# Designing a minibinder for an archaeal MIP18 family-like domain-containing protein

Target sequence: MSQDLQLTRRQIFDELTKIVDPEIGVSIMELELIDKVDIDKGKVNVDLHLTSPFCPAVFGFKIAQDVRDNIFKVDGIKDVKVNVSNHFMAEAINKQVNESKKPSEQKEEKQEAKNENKKQAED

Starting binder, the first baseline: SDDDDEEFMAFLLELMEEVMARYRMMQELAKSVSDPGYKRVIERKLRRYYEMMVELFVMYLRARRRRSQ

All structures here are computed, and each binding change reflects a model's assessment of the interface rather than a measurement.

## Design 1: F11L

Binder F11, in helix 1, rests against target F61, A92, I93 and Q96. Is F11L predicted to be affinity-enhancing, affinity-reducing or neutral?

Prediction: Neutral, so the baseline stays. The binder adopts another pose, in which leucine has no stable target contact. The similar outcome therefore does not show that leucine can fill the ring's place.

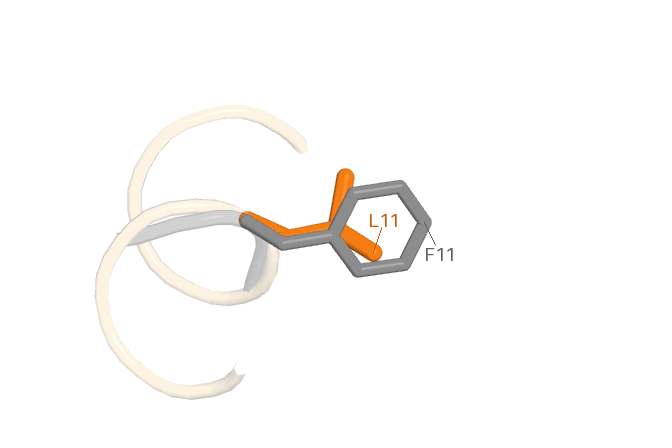
F11L, with the old binder overlaid on the new pose and no target residue in range; close-ups show old side chains gray, new ones orange and target residues blue. Each close-up shows one of several predicted models, with close polar atoms joined by dashes; the text goes by what most predictions agree on, which may be fewer bonds.

## Design 2: E7I, V19G, K45L

Binder E7 forms a salt bridge with target K95, binder V19 touches target V58, and binder K45 hydrogen-bonds to the target's E23 backbone. What do E7I, V19G and K45L do to predicted affinity?

Prediction: Nothing meaningful; the baseline stays. The pose changes, and none of the new residues holds a target contact. The contacts do not explain the even result.

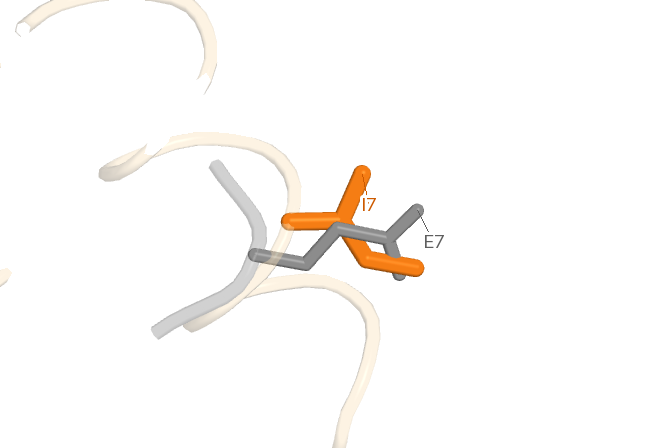
E7I, with the old binder overlaid on the new pose and no target residue in range.

## Design 3: E7R

Binder E7, in helix 1, pairs with the positive charge of target K95. Does E7R improve the modelled complementarity?

Prediction: No, binding worsens, and the model finds no reliable pose. Arginine probably turns an attraction into a repulsion, which uncharged isoleucine avoided in design 2.

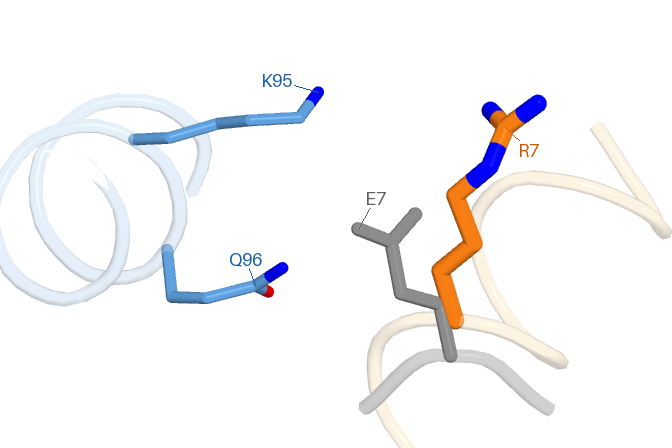
E7R with target K95 and Q96.

## Design 4: R22S

Binder R22, in helix 1, forms a salt bridge with target E23 and lies against target P56 and F59. Rate R22S: is it expected to help, hurt or be neutral?

Prediction: Neutral; the baseline stays. Serine makes no lasting contact. Binder K45 loses its bond to the target's E23 backbone, and binder M52 leaves target P22. However, binder R48 now touches target E23 and bonds to its backbone, which may compensate.

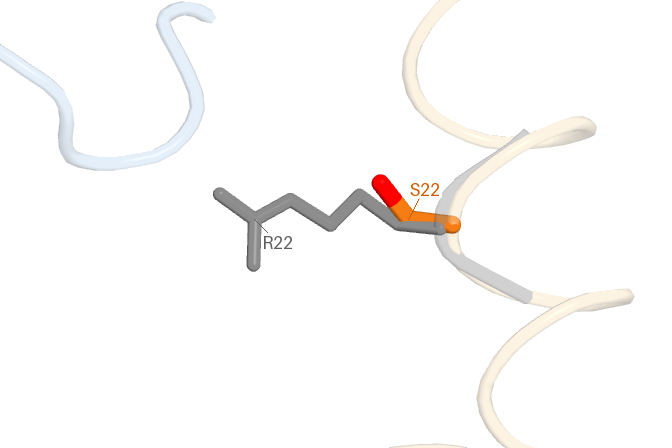
R22S, with the old binder overlaid on the new pose and no target residue in range.

## Design 5: M52P

Binder M52, in helix 2, nestles among target P22, V58, F59 and K62. Does the model class M52P as affinity-enhancing, affinity-reducing or neutral?

Prediction: Strongly affinity-reducing, with no dependable pose. Proline lacks both methionine's reach and a backbone NH, so it likely sacrifices packing and disrupts the helix.

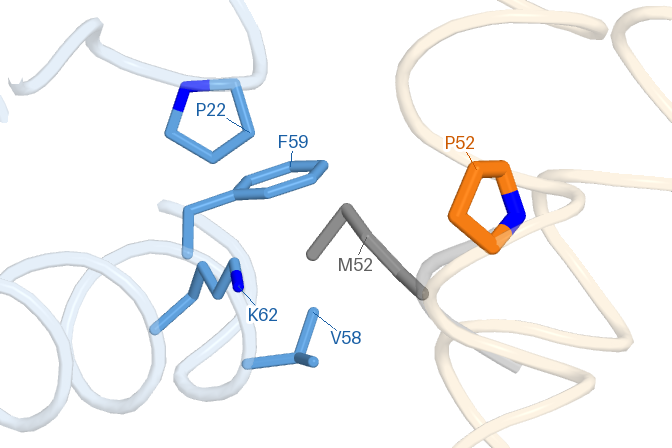
M52P overlaid on the earlier pose, with target P22, V58, F59 and K62.

## Design 6: V19E

Binder V19, in helix 1, makes a nonpolar contact with target V58. What does V19E do to computed affinity?

Prediction: Lowers it sharply, and the model cannot place the binder with confidence. Design 2 tolerated glycine here, albeit in another pose, so the likely problem is forcing a larger, charged group against a hydrophobic surface.

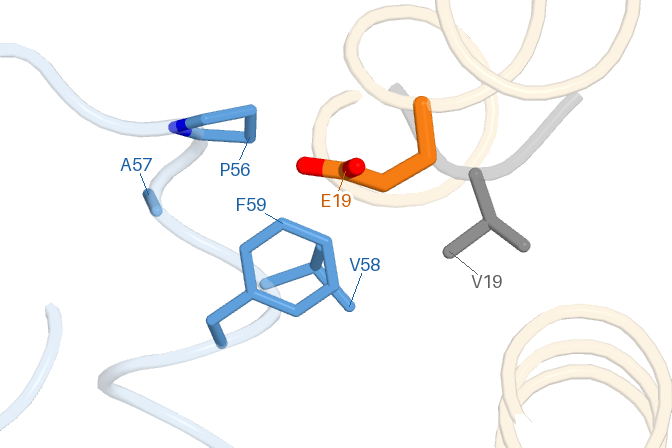
V19E overlaid on the earlier pose, with target P56, A57, V58 and F59.

## Design 7: F8D, R48Y, Y49Q

Binder F8 touches target Q96, and binder R48 hydrogen-bonds to the target's P22 backbone. Binder Y49 bonds to target E23 and leans on target F59. Do F8D, R48Y and Y49Q improve the predicted fit?

Prediction: No, binding becomes far worse, and no convincing pose emerges. Disturbing contacts on both helices may be too much, but no single mutation can be blamed.

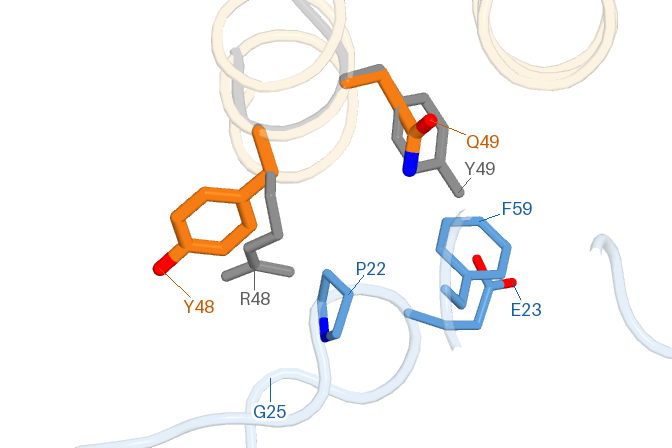
R48Y and Y49Q overlaid on the earlier pose, with target P22, E23, G25 and F59.

## Design 8: F11Y

Binder F11 sits against the largely nonpolar patch of target F61, A92, I93 and Q96. In the model, does F11Y help, hurt or make no difference?

Prediction: Neutral; the baseline stays. The pose shifts, leaving tyrosine without a steady partner. Its added hydroxyl may fit the original site poorly, with the alternative pose doing about as well.

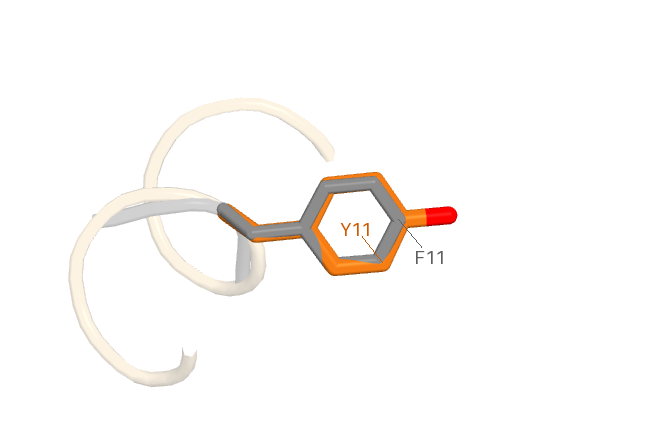
F11Y, with the old binder overlaid on the new pose and no target residue in range.

## Design 9: F8R

Binder F8, in helix 1, lays its ring against target Q96. Classify F8R by predicted effect: affinity-enhancing, affinity-reducing or neutral?

Prediction: Strongly affinity-enhancing, and F8R joins the baseline. Arginine still lies against target Q96, and adds hydrogen bonds to its backbone and side chain and to target S100. This polar spot apparently rewards a long hydrogen-bond donor.

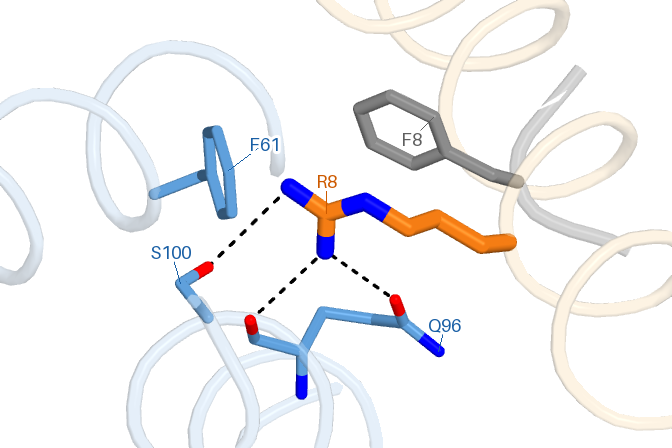
F8R with target F61, Q96 and S100.

## Design 10: L15T

Binder L15, in helix 1, covers target A57, V58 and F61. What does L15T do to expected affinity?

Prediction: Lowers it. Threonine reaches only target V58, and a new contact between binder E7 and target K95 does not make up the loss. The shorter, more polar side chain probably leaves this hydrophobic patch underfilled.

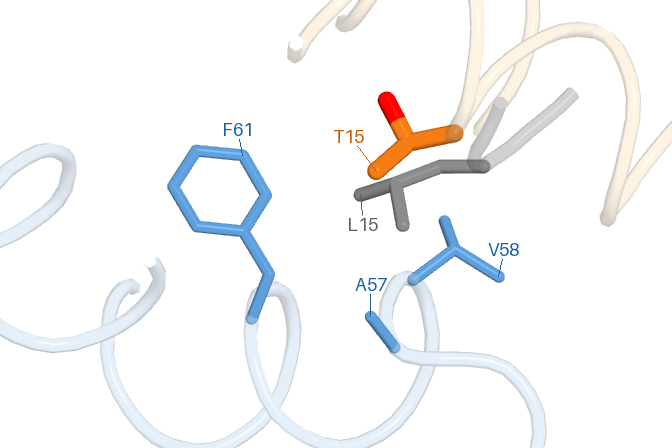
L15T with target A57, V58 and F61.

## Design 11: L61E

Binder L61, in helix 2, has no persistent target contact. Does L61E improve the computed complementarity?

Prediction: No, binding is essentially unchanged, and the baseline stays. Glutamate also finds no partner, suggesting that this position lies outside the working interface.

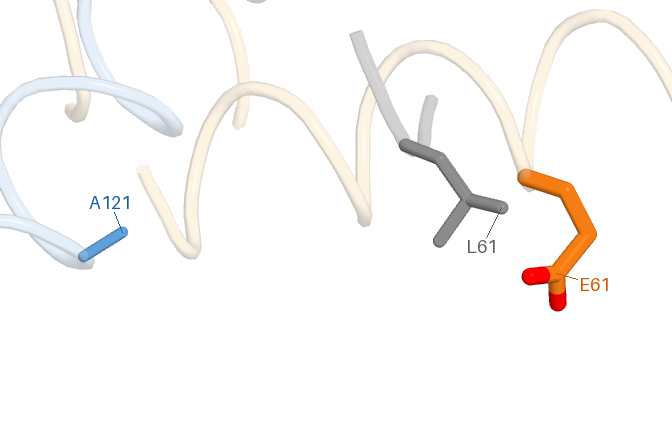
L61E with target A121.

## Design 12: R62K

Binder R62, in helix 2, sits near target K110, another positive charge. Rate the predicted effect of R62K: helpful, harmful or neutral?

Prediction: Neutral; the baseline stays. Lysine no longer sits close to target K110, but it keeps the charge and forms no stable contact, so it seems to offer little.

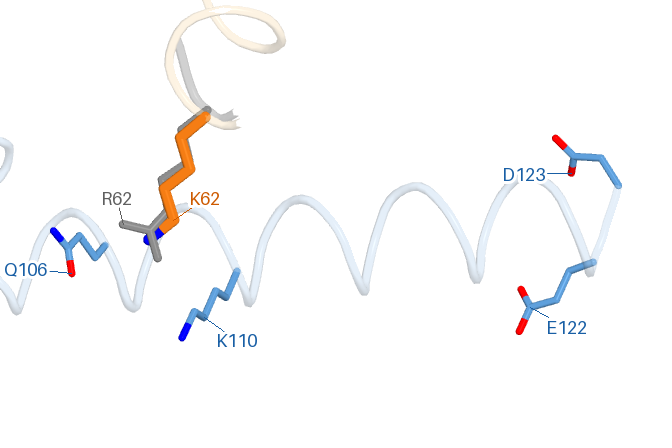
R62K with target Q106, K110, E122 and D123.

## Design 13: F11I, E55Q, R65N

In this baseline, binder F11 touches target F61, M89, A92, I93 and Q96. Binder E55 forms a salt bridge with target K62, while binder R65 has no regular partner. Is the F11I, E55Q, R65N variant predicted to enhance affinity, reduce it or be neutral?

Prediction: Strongly affinity-reducing, with no trustworthy pose. Losing the ring and the salt bridge could both contribute, but their effects cannot be separated.

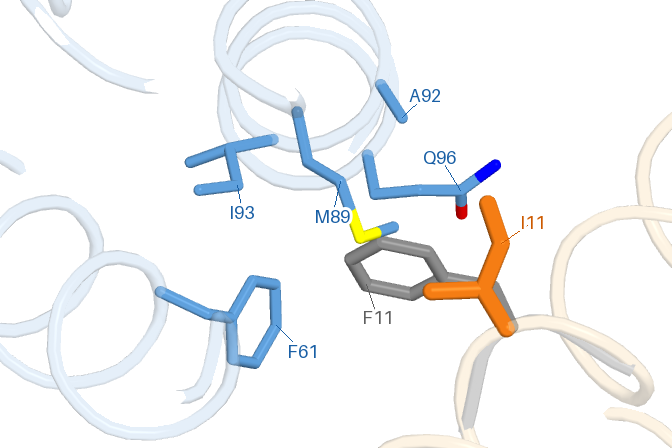
F11I overlaid on the earlier pose, with target F61, M89, A92, I93 and Q96.

## Design 14: F11S

Binder F11 spans the target surface from F61 to M89, A92, I93 and Q96. What does F11S do to modelled affinity?

Prediction: Lowers it greatly. The binder moves, and serine keeps no target contact. It is presumably too small and polar to replace the ring.

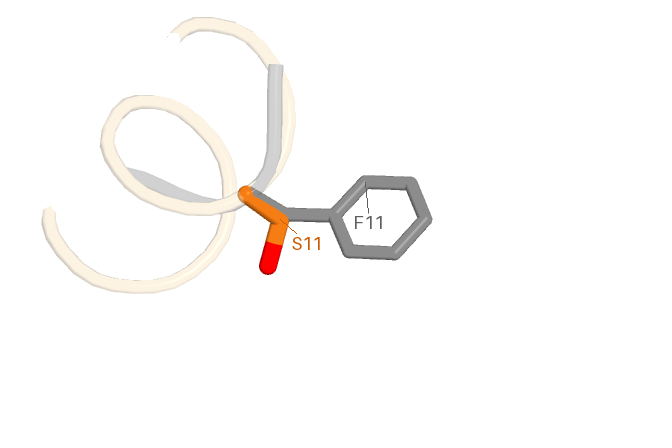
F11S, with the old binder overlaid on the new pose and no target residue in range.

## Design 15: F11Y

Binder F11 occupies that same patch around target F61 and I93. With F8R now present, does F11Y improve the predicted fit?

Prediction: No, binding is far worse. As in design 8, the pose changes and tyrosine has no steady contact. The improved baseline probably has more to lose from moving, so a neutral result need not transfer between backgrounds.

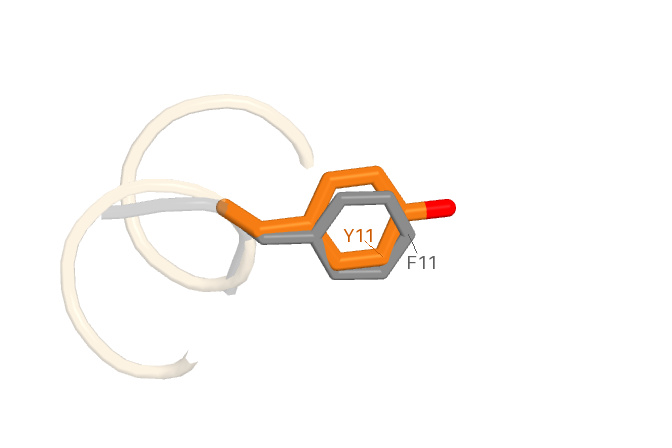
F11Y, with the old binder overlaid on the new pose and no target residue in range.

## Design 16: F11L, L15V, R62Y

Binder F11 and L15 both contact target F61 and its surroundings, while binder R62 lies near target K110. Are F11L, L15V and R62Y expected to help, hurt or be neutral?

Prediction: They hurt badly. The binder settles differently, with none of the new residues holding a contact. Shrinking neighboring hydrophobic side chains is a plausible cause, though no mutation is isolated.

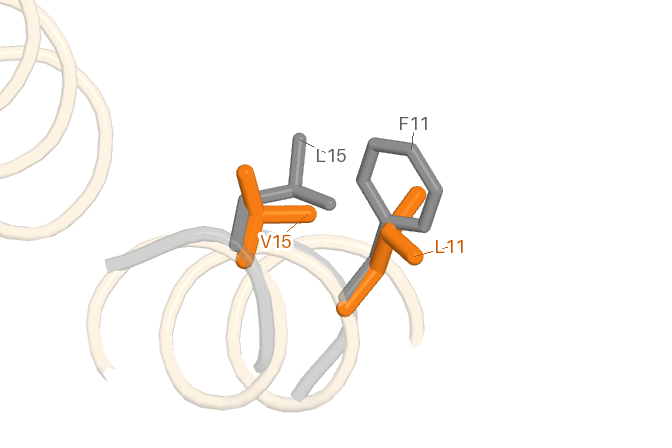
F11L and L15V, with the old binder overlaid on the new pose and no target residue in range.

## Design 17: F11V, M52K, L56R

Binder F11 and L56 both touch target F61, and binder M52 contacts target P22, V58, F59 and K62. Does the model class F11V, M52K and L56R together as affinity-enhancing, affinity-reducing or neutral?

Prediction: Strongly affinity-reducing, and the pose is left unresolved. The combination removes a ring and brings positive charges toward nonpolar surface and target K62, any of which might be costly.

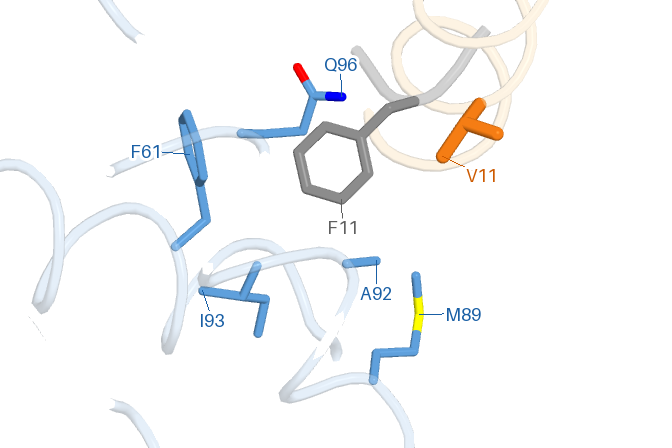
F11V overlaid on the earlier pose, with target F61, M89, A92, I93 and Q96.

## Design 18: R62L

Binder R62 places its positive charge close to target K110. What does R62L do to predicted affinity?

Prediction: Raises it, and R62L joins F8R in the baseline. Leucine settles against target E109 and K110, while binder R65 gains contact and a salt bridge with target E112. Unlike lysine, leucine removes the charge and rests against these residues, probably along their nonpolar stems.

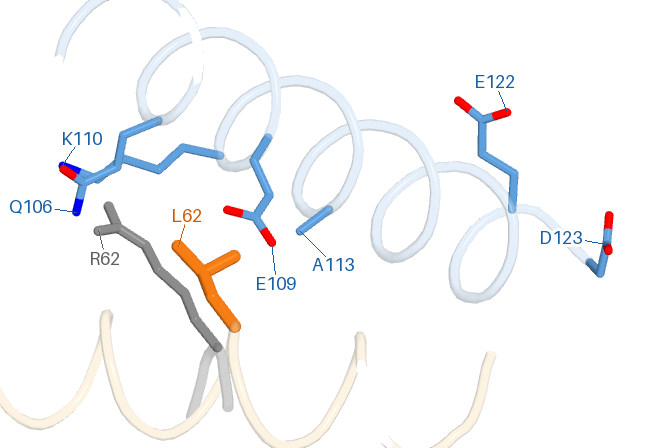
R62L with target Q106, E109, K110, A113, E122 and D123.

## Design 19: R22S, M53F, M59Q

Binder R22 pairs with target E23 and touches target P56 and F59. In helix 2, binder M53 has no steady partner, and binder M59 touches target F61. Do R22S, M53F and M59Q improve the modelled complementarity?

Prediction: Yes, binding improves, and all three enter the baseline. Binder S22 only grazes target P56 and F59, binder F53 has no steady contact, and binder Q59 hydrogen-bonds to target Q65. Binder R66 gains contact with target E109, although binder D4 approaches the like-charged target E99. The new hydrogen bond may help, and R22S alone was neutral on the starting binder, but the gain belongs to the combination.

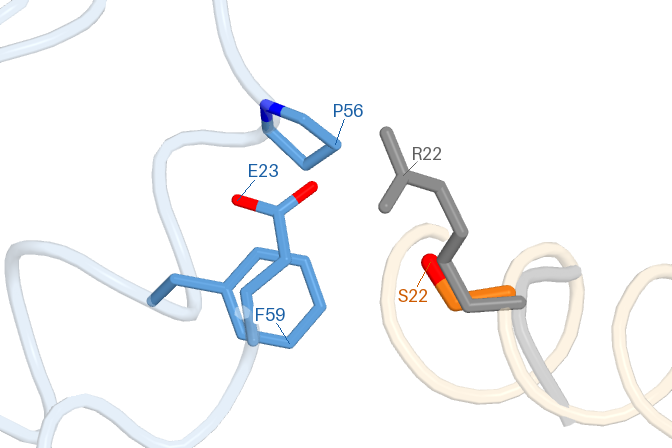
R22S with target E23, P56 and F59.

## The resulting binder

The best design carries F8R, R22S, M53F, M59Q and R62L. It has a confidently modelled interface and is predicted to bind far better than the start.

Final sequence: SDDDDEERMAFLLELMEEVMASYRMMQELAKSVSDPGYKRVIERKLRRYYEMFVELFVQYLLARRRRSQ

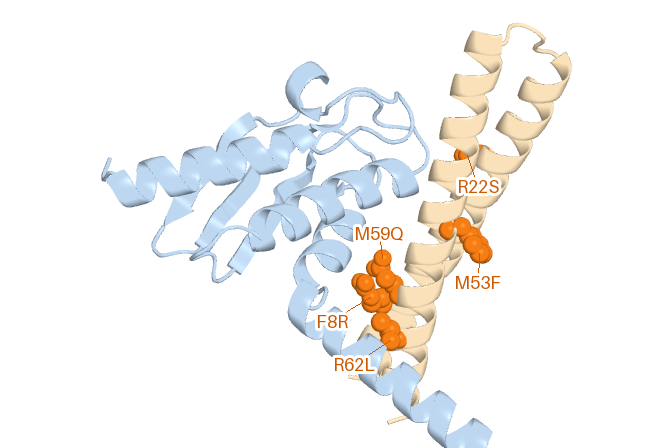
The final complex, with the target pale blue, the binder pale orange and side chains that differ from the start as orange spheres.

## What this target wants

The predictions favor a hydrophobic center. Binder F11 covers target F61, A92 and I93, and no replacement preserves the pose. Binder L15, V19, Y49, M52 and L56 supply nonpolar side chains around target V58, F59 and F61.

Around that center, they favor matched polar groups: arginine at binder position 8 for target Q96 and S100, and uncharged leucine at 62 beside target K110. The best model also has binder E18 bonding to the target's A57 and V58 backbone, binder Q59 bonding to target Q65, and salt bridges from binder E55 to target K62 and from binder R65 and R66 to target E109, E112 and E116. These contacts are not tested individually.

Binder position 22 tolerates serine, and 61 tolerates glutamate. The predictions argue against replacing binder F11, a small polar residue at 15, a negative charge at 19, proline at 52, and a positive charge at 7 facing target K95.